The surface covered by this nanobody is a helical face of a DinB family protein from Planctomycetota. Alanine and methionine offer nonpolar patches there, among acidic, basic and neutral polar side chains.

Target sequence: MNAVDILKNNTAMCRKFAVDLITDMKDSAMTQPTKNGGNHPLWVLGHLAYSEGSMIQGMMLGKDNPLADWKDLFEGGSEPTTDASKYPSFDEIMKKSDEVHALTMQYLEGITEADLEKPSAACPDEYKEWFGTVGKCLNINALHPFMHYGQVADARRAAGRKPLMM

Starting nanobody sequence: QVQLQESGGGLVQAGGSLRLSCKASGIDSKLNSMTWYRQAPGKERELVALITRGDYTLTVDSVKGRFTISRDNVQNTVYLEMNNLKPEDTAVYYCNARNFKLNEDYWGQGTQVTVSS

Here is the predicted structure of the unmutated complex.
């Protein structure tokens, strides 16, 4: 198992766990955070999809983010609203999430370990420490769903749902 | 010359099943991924399922649990097993063969699936 194999496995696994956790509450109040505010499950789903388009298609490959229209709703640092009518539907977000994830998996299938050291095609200088190479972009994207997993778990608990992995 | 030939479409009652096949010819076993897309009248073509050379599979949320993608490398054929079919699954289904690194992207001509109530 080489580094590309690990990236493939983690990209698929971390996303599956986070998306399964979010999808299990599809018919619940998905835009309600915890008492102190914070990111709710619908925002997390959209944010993960938008960010994958931005990191992989945008910075790594130098292409337009296919989800660029979602910037104001879902970019990092945006303020989630509890008003569900301000967001695309769960089904629309999930469709786009599946599409952008498919592009990442297709890319990972086509590369070797040597490709991981190549510079990102369109990474701004201020972000090069985190996103300056193909390997860095793929690694952060692979782990990104787990960076938000706890936020989803807290929102599920606030809605009275039991842990999925127990 | 690369060719993809879909088969197995047809008319089926809601709740029924179909198995689509996509036989590839003229393609090296080095294909990255094989994908099923569908397009309903008046709608854009949408992803249905993906299988990679390493046997990673993705089935989109709207058909998860009902559709299964699989592959037979000896016969160079990709399958889409479609169960519990619904009227909203009515579309032309297209097979796609993609190699991202070689910038190769091939499409079949499509097979019609019609699901009646």
């Amino acid at each position: 198992m080489n580094a590309v194999d690990i990236l493939k496995n983690n990209t698929a696994m971390c996303r599956k766990f986070a998306v399964d956790l979010i999808t299990d509450m599809k018919d619940s109040a998905m835009t309600q955070p915890t008492k102190n505010g914070g990111n709710h499950p619908l925002w997390v789903l959209g944010h993960l999809a938008y960010s994958e388009g931005s990191m992989i298609q945008g910075m790594m490959l130098g292409k337009d983010n296919p989800l660029a229209d979602w910037k104001d709703l879902f970019e990092g640092g945006s303020e989630p609203t509890t008003d569900a009518s301000k967001y695309p539907s769960f089904d629309e977000i999930m469709k786009k999430s599946d599409e952008v994830h498919a592009l990442t998996m297709q890319y990972l299938e086509g590369i070797t370990e040597a490709d991981l050291e190549k510079p990102s095609a369109a990474c701004p200088d201020e972000y090069k420490e985190w996103f300056g190479t193909v390997g860095k972009c793929l690694n952060i994207n692979a782990l990104h769903p787990f960076m938000h997993y706890g936020q989803v778990a807290d929102a599920r608990r606030a809605a009275g749902r039991k842990p999925l992995m127990m | 010359q690369v060719q993809l030939q879909e088969s197995g479409g047809g008319l089926v009652q809601a709740g029924g099943s179909l198995r689509l096949s996509c036989k590839a010819s003229g393609i090296d076993s080095k294909l990255n991924s094989m994908t099923w897309y569908r397009q309903a009248p008046g709608k854009e073509r949408e992803l249905v399922a993906l299988i990679t050379r390493g046997d990673y599979t993705l089935t989109v949320d709207s058909v998860k649990g009902r559709f299964t993608i699989s592959r037979d490398n000896v016969q160079n054929t990709v399958y889409l097993e479609m169960n519990n079919l619904k009227p909203e699954d009515t579309a032309v289904y297209y097979c796609n063969a993609r190699n991202f690194k070689l910038n190769e992207d091939y499409w079949g001509q499509g097979t019609q699936v019609t699901v009646s109530s």

All structures and outcomes here are computational predictions, not experimental measurements. Residues are numbered sequentially along each chain, not by an antibody scheme. Mutations are always in the binder, whose binding loops are CDR1, CDR2 and CDR3, and each mutant is made from and compared with the best design so far.

## Mutant 1

Problem: Binder Ser33 (CDR1) and Arg98 (CDR3) both hydrogen-bond to target Gln106. What follows from p.Ser33Arg with p.Arg98Gln?

Solution: The mutant ranks far lower, so the starting design stays. No reliable binding arrangement emerges. A bulky arginine may crowd target Gln106, or the shorter glutamine may fail to reach it.

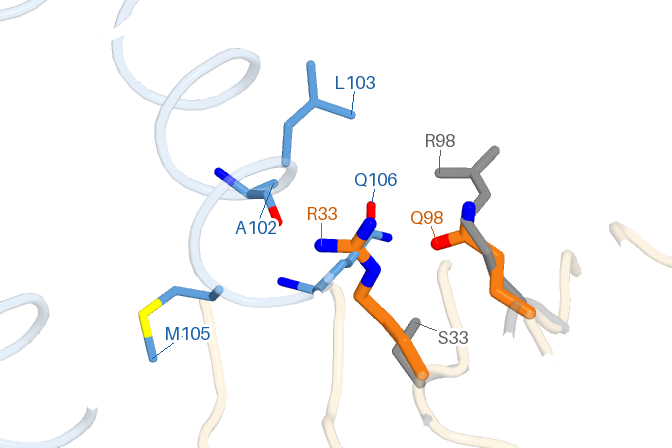
Mutations p.Ser33Arg and p.Arg98Gln are overlaid on the earlier pose near target Gln106, with old side chains gray, new ones orange and target residues blue. Only one of the repeated predictions is pictured each time, with dashes for its possible hydrogen bonds; the discussion ignores those that don't recur across predictions.

## Mutant 2

Problem: Binder Leu50 (CDR2) rests against target Ala102 and Gln106, while Lys101 (CDR3) touches target Gly110 and forms a salt bridge with Asp115. How do p.Leu50Ile and p.Lys101Arg fare?

Solution: Predicted affinity falls sharply, and the binder cannot be placed with confidence. Both swaps preserve chemical class, which suggests that side-chain shape matters at one position or both.

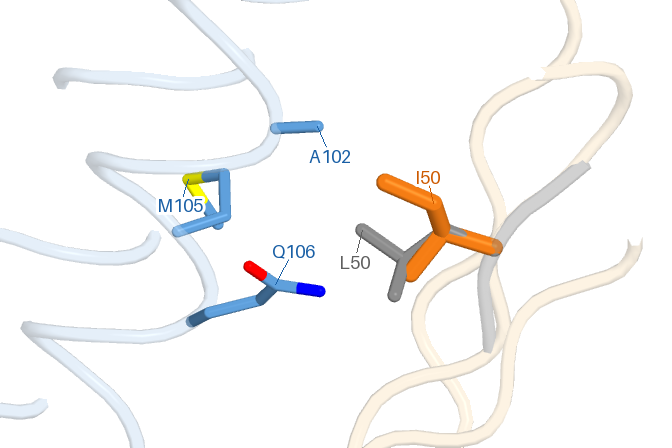
Mutation p.Leu50Ile is overlaid on the earlier pose beside target Ala102 and Gln106.

## Mutant 3

Problem: In CDR2, Arg53 hydrogen-bonds to the backbone of target Glu109, while Tyr56 lies against target Ala12 and Met105 and hydrogen-bonds to His101. What do p.Arg53Gln and p.Tyr56Ser do?

Solution: They are expected to hurt greatly, and the binding mode is uncertain. Serine probably cannot replace tyrosine's broad ring and far-reaching hydroxyl, though neither mutation is tested alone.

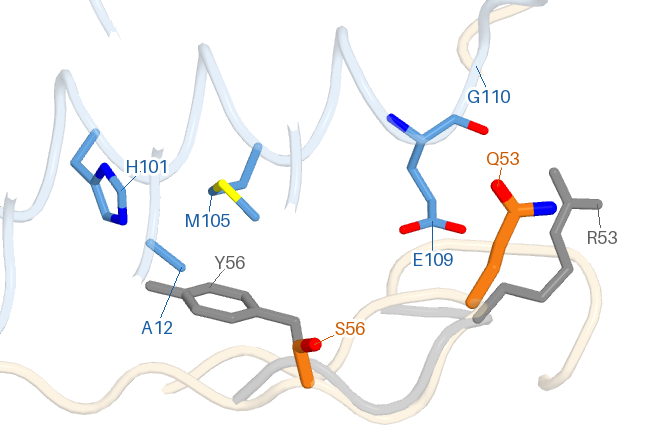
Mutations p.Tyr56Ser and p.Arg53Gln are overlaid on the earlier pose near target His101, Met105 and Glu109.

## Mutant 4

Problem: Binder Thr35 (CDR1) grazes target Gln106, and binder Leu50 covers target Ala102 and Gln106. Does p.Thr35Gln with p.Leu50Asn help or hurt?

Solution: The pair is computed to be highly unfavorable, with no dependable model of the complex. Burying polar amides without good hydrogen-bond partners could be the cost.

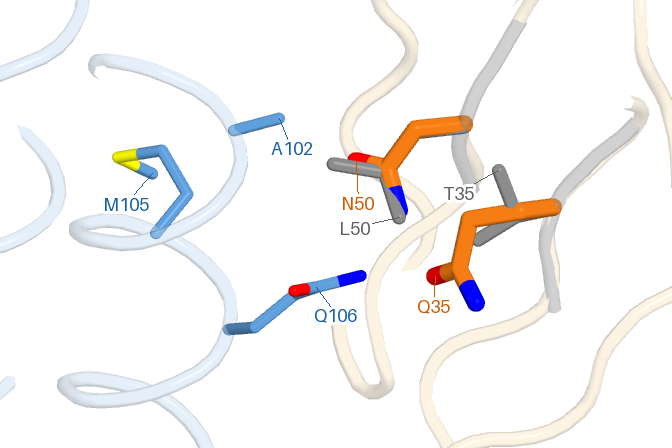
Mutations p.Leu50Asn and p.Thr35Gln are overlaid on the earlier pose near target Ala102 and Gln106.

## Mutant 5

Problem: In CDR2, the Gly54 backbone hydrogen-bonds to target Glu109, and Leu58 meets target His101 and Ala102. Binder Lys101 contacts target Gly110 and Asp115. Where do p.Gly54Tyr, p.Leu58Ile and p.Lys101Leu lead?

Solution: The mutant ranks far lower, and its placement is unresolved. Reduced backbone freedom, altered branching or a missing salt bridge could each contribute.

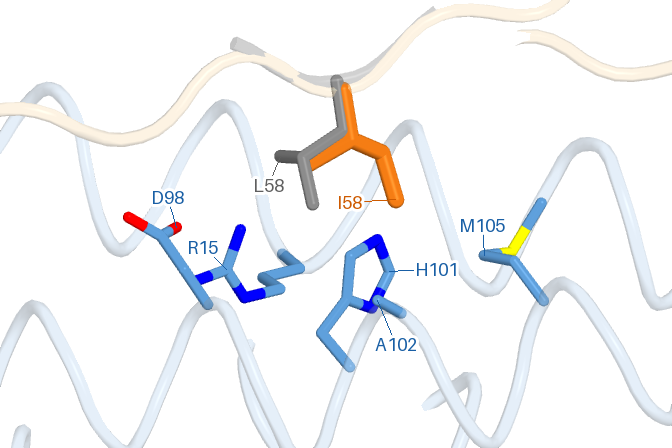
Mutation p.Leu58Ile is overlaid on the earlier pose beside target His101 and Ala102.

## Mutant 6

Problem: Binder Thr52 (CDR2) leans on target Glu109, and binder Leu58 on target His101 and Ala102. What happens with p.Thr52Leu and p.Leu58Arg?

Solution: Predicted affinity falls steeply. The binder docks differently, with Leu52 against target Asp98 and Glu99. Binder Arg58 touches target Met94 and forms a salt bridge with Asp98, but approaches the target's positive Arg15. These contacts apparently cannot make up for the original fit.

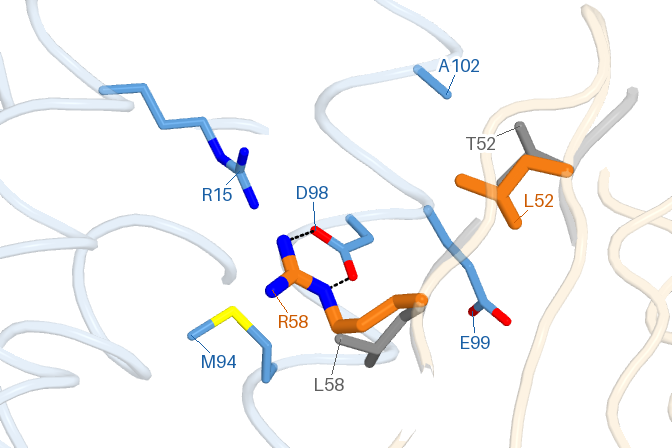
Mutations p.Leu58Arg and p.Thr52Leu appear near target Arg15, Asp98 and Glu99, with the old binder overlaid on the new pose.

## Mutant 7

Problem: Binder Asn32 (CDR1) touches target Glu109 and Gly110, and binder Leu50 contacts target Ala102 and Gln106. What is expected of p.Asn32Asp with p.Leu50Gln?

Solution: They are expected to reduce affinity greatly, and no trustworthy arrangement is found. Aspartate may repel target Glu109, while glutamine may spoil nonpolar packing.

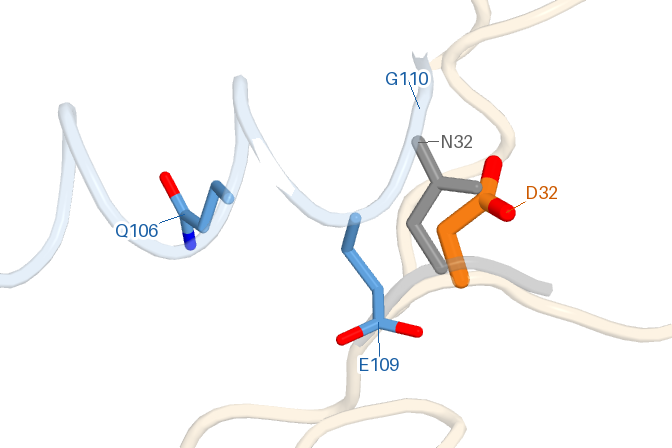
Mutation p.Asn32Asp is overlaid on the earlier pose near target Glu109 and Gly110.

## Mutant 8

Problem: Binder Asn32 touches target Glu109 and Gly110, and the binder's Gly54 backbone bonds to that glutamate. How does p.Asn32Ser with p.Gly54Leu compare?

Solution: It ranks far lower, without a convincing docked structure. The loop may need glycine's flexibility, or serine may give up useful contact.

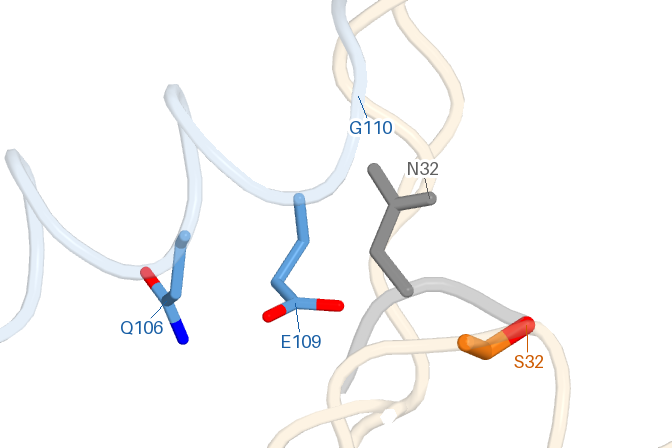
Mutation p.Asn32Ser is shown with target Gln106, Glu109 and Gly110.

## Mutant 9

Problem: Binder Ser33 hydrogen-bonds to target Gln106, and Phe100 (CDR3) lies against target Tyr107. What follows from p.Ser33Asn with p.Phe100Leu?

Solution: Predicted affinity rises, and both mutations are carried forward. Binder Asn33 rests against target Gln106, and binder Leu100 against target Glu109 and Gly110. Binder Asn32 loses its contact with target Glu109, and binder Lys101 its salt bridge to target Asp115. A better fit along the helix may outweigh those losses.

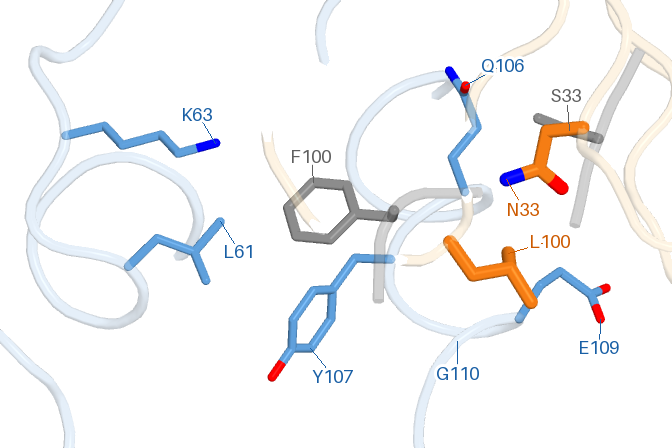
Mutations p.Phe100Leu and p.Ser33Asn are shown with target Gln106, Tyr107, Glu109 and Gly110.

## Mutant 10

Problem: Binder Leu50 covers target Ala102 and Gln106. Binder Thr52 now hydrogen-bonds to target Glu109, and binder Leu58 spans target Asp98, His101 and Ala102. What do p.Leu50Ser, p.Thr52Lys and p.Leu58Ser do?

Solution: Together they are computed to be strongly unfavorable, leaving the binding mode unclear. Shrinking both leucines probably removes more packing than any attraction between lysine and glutamate could repay.

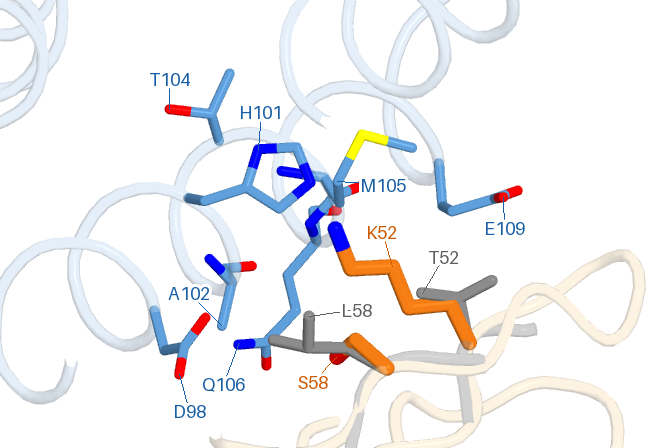
Mutations p.Thr52Lys and p.Leu58Ser are overlaid on the earlier pose near target Asp98, His101 and Glu109.

## Mutant 11

Problem: Binder Asn33 touches target Gln106, while binder Thr52 contacts and hydrogen-bonds to target Glu109. How do p.Asn33Thr and p.Thr52Asn fare?

Solution: The exchange is expected to hurt badly, and no reliable complex is modelled. Both positions remain polar, so reach and branching probably matter.

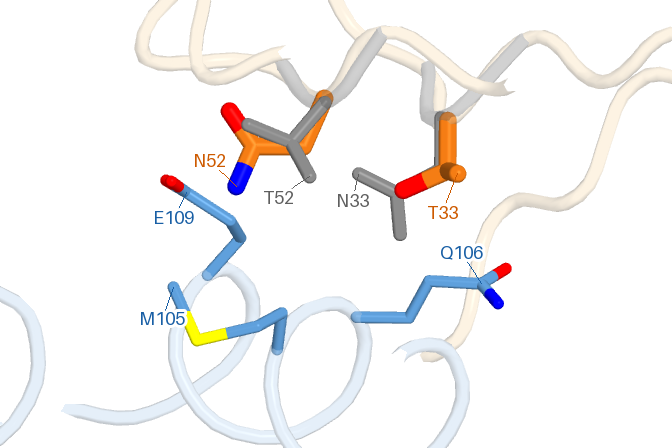
Mutations p.Thr52Asn and p.Asn33Thr are overlaid on the earlier pose near target Gln106 and Glu109.

## Mutant 12

Problem: Binder Ser29 (CDR1) has no lasting target contact, and binder Arg53 now only brushes target Glu109. Does p.Ser29Phe with p.Arg53Ser help or hurt?

Solution: The pair is expected to help and joins the best design so far. Phe29 makes no consistent contact either, and Ser53 just skims target Glu109. Binder Leu100 gains contact with target Tyr107, while binder Leu58 leaves target Ala102 and binder Lys64 loses a salt bridge to target Asp20. These shifts do not clearly explain the gain.

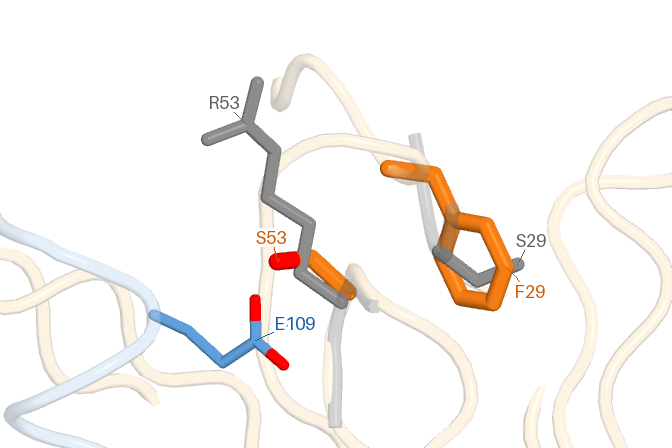
Mutations p.Arg53Ser and p.Ser29Phe are shown with target Glu109.

## Mutant 13

Problem: Binder Ser53 and Gly54 now each make only glancing contact with target Glu109. What happens with p.Ser53Lys and p.Gly54Tyr?

Solution: Predicted affinity falls sharply, and the binder's position is uncertain. As in mutants 5 and 8, a bulky replacement for Gly54 may distort the loop, though other mutations accompany it each time.

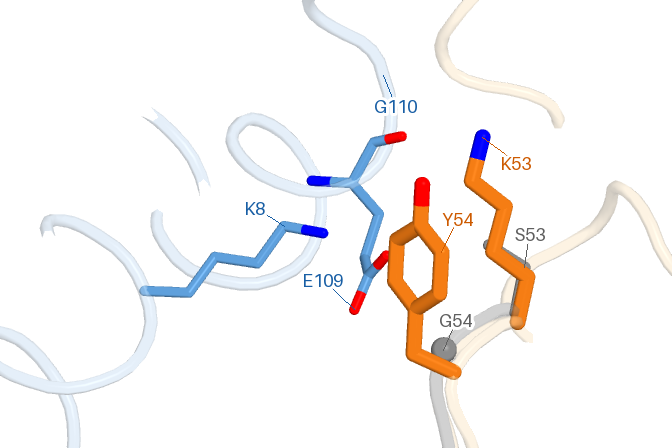
Mutations p.Gly54Tyr and p.Ser53Lys are overlaid on the earlier pose near target Lys8 and Glu109.

## Mutant 14

Problem: Binder Asn33 rests against target Gln106, to which binder Arg98 hydrogen-bonds. What is expected of p.Asn33Asp with p.Arg98Lys?

Solution: They are expected to reduce affinity substantially, with no credible docking. Aspartate may be unwelcome near target Glu109, and lysine may not reproduce arginine's hydrogen-bond geometry.

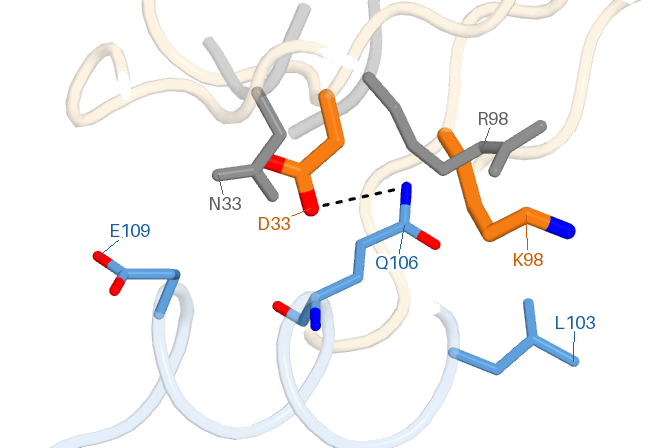
Mutations p.Asn33Asp and p.Arg98Lys are shown with target Leu103, Gln106 and Glu109.

## Mutant 15

Problem: Binder Asn33 contacts target Gln106, whereas Glu104 (CDR3) has no regular target partner. How does p.Asn33Ser with p.Glu104Asp compare?

Solution: It ranks lower and is not kept. Ser33 only grazes target Gln106 and Glu109, and Asp104 finds no lasting partner. Binder Thr35 and Ser53 gain hydrogen bonds to target Gln106 and Glu109 respectively, but binder Thr52 loses its bond to that glutamate. Looser packing at position 33 is a plausible cause, consistent with mutant 9.

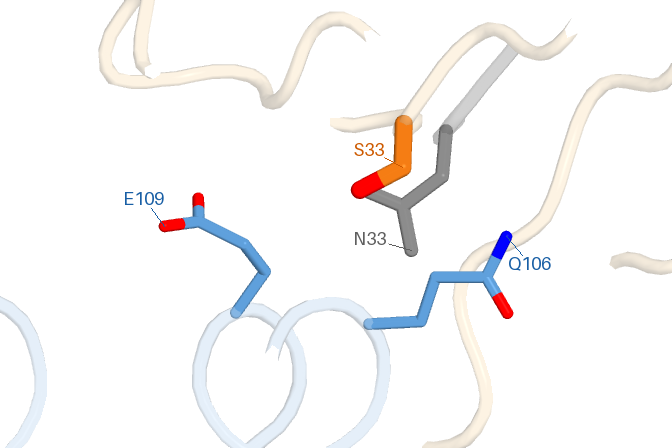
Mutation p.Asn33Ser is shown with target Gln106 and Glu109.

## Mutant 16

Problem: Binder Asp55 (CDR2), Asn103 and Glu104 (both CDR3) lack persistent target contacts. Where do p.Asp55Gly, p.Asn103Asp and p.Glu104Ala lead?

Solution: The combination is computed to be favorable and is kept, although the new residues also lack persistent contacts. Binder Ser53 settles against target Glu109, and binder Lys64 regains its salt bridge to target Asp20 while nearing the target's like-charged Lys16. Binder Leu100 leaves target Tyr107. The benefit may be indirect, through loop flexibility or reduced net negative charge.

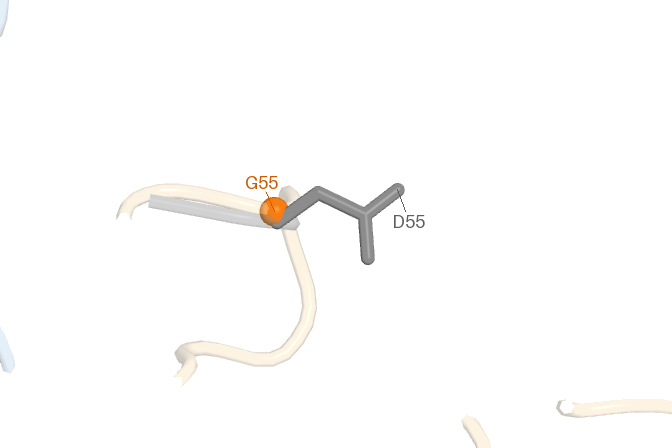
Mutation p.Asp55Gly is shown with no target residue close enough to draw.

## What the predictions favor

Mutant 16 is the best design overall and ranks far higher than the start. It carries p.Ser29Phe, p.Ser33Asn, p.Arg53Ser, p.Asp55Gly, p.Phe100Leu, p.Asn103Asp and p.Glu104Ala.

Final sequence: QVQLQESGGGLVQAGGSLRLSCKASGIDFKLNNMTWYRQAPGKERELVALITSGGYTLTVDSVKGRFTISRDNVQNTVYLEMNNLKPEDTAVYYCNARNLKLDADYWGQGTQVTVSS

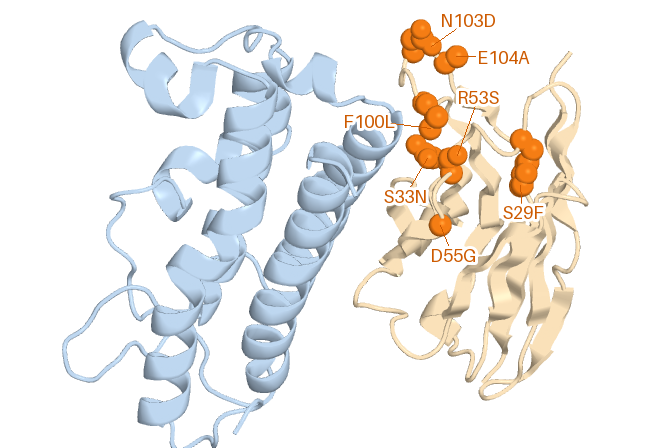
The whole final complex shows the target in pale blue and the binder in pale orange, with side chains that differ from the start as orange spheres.

The confidently modelled interface runs mainly along the target helix from Met94 to Glu109. Framework residues, never varied here, cover one end: binder Glu46, Asp61 and Lys64 form salt bridges with target Lys95, Lys26 and Asp20 respectively, while binder Leu47 and Val60 rest against target Glu99 and Asp98.

Because the mutations always come in groups, preferences at single positions are inferences. In CDR2, the predictions favor leucines at 50 and 58 against the helix, an aromatic hydrogen-bonding tyrosine at 56, and small residues (Thr52, Ser53 and Gly54) around target Glu109. They also favor a neutral amide at binder position 33 against target Gln106, with nonpolar binder Leu100 and Leu102 covering target Gln106, Tyr107 and Glu109.

They disfavor combinations that put polar or differently branched residues at binder positions 50 and 58, replace Thr52, add bulk at 54, shrink Tyr56, place a charge at 33 or replace Arg98.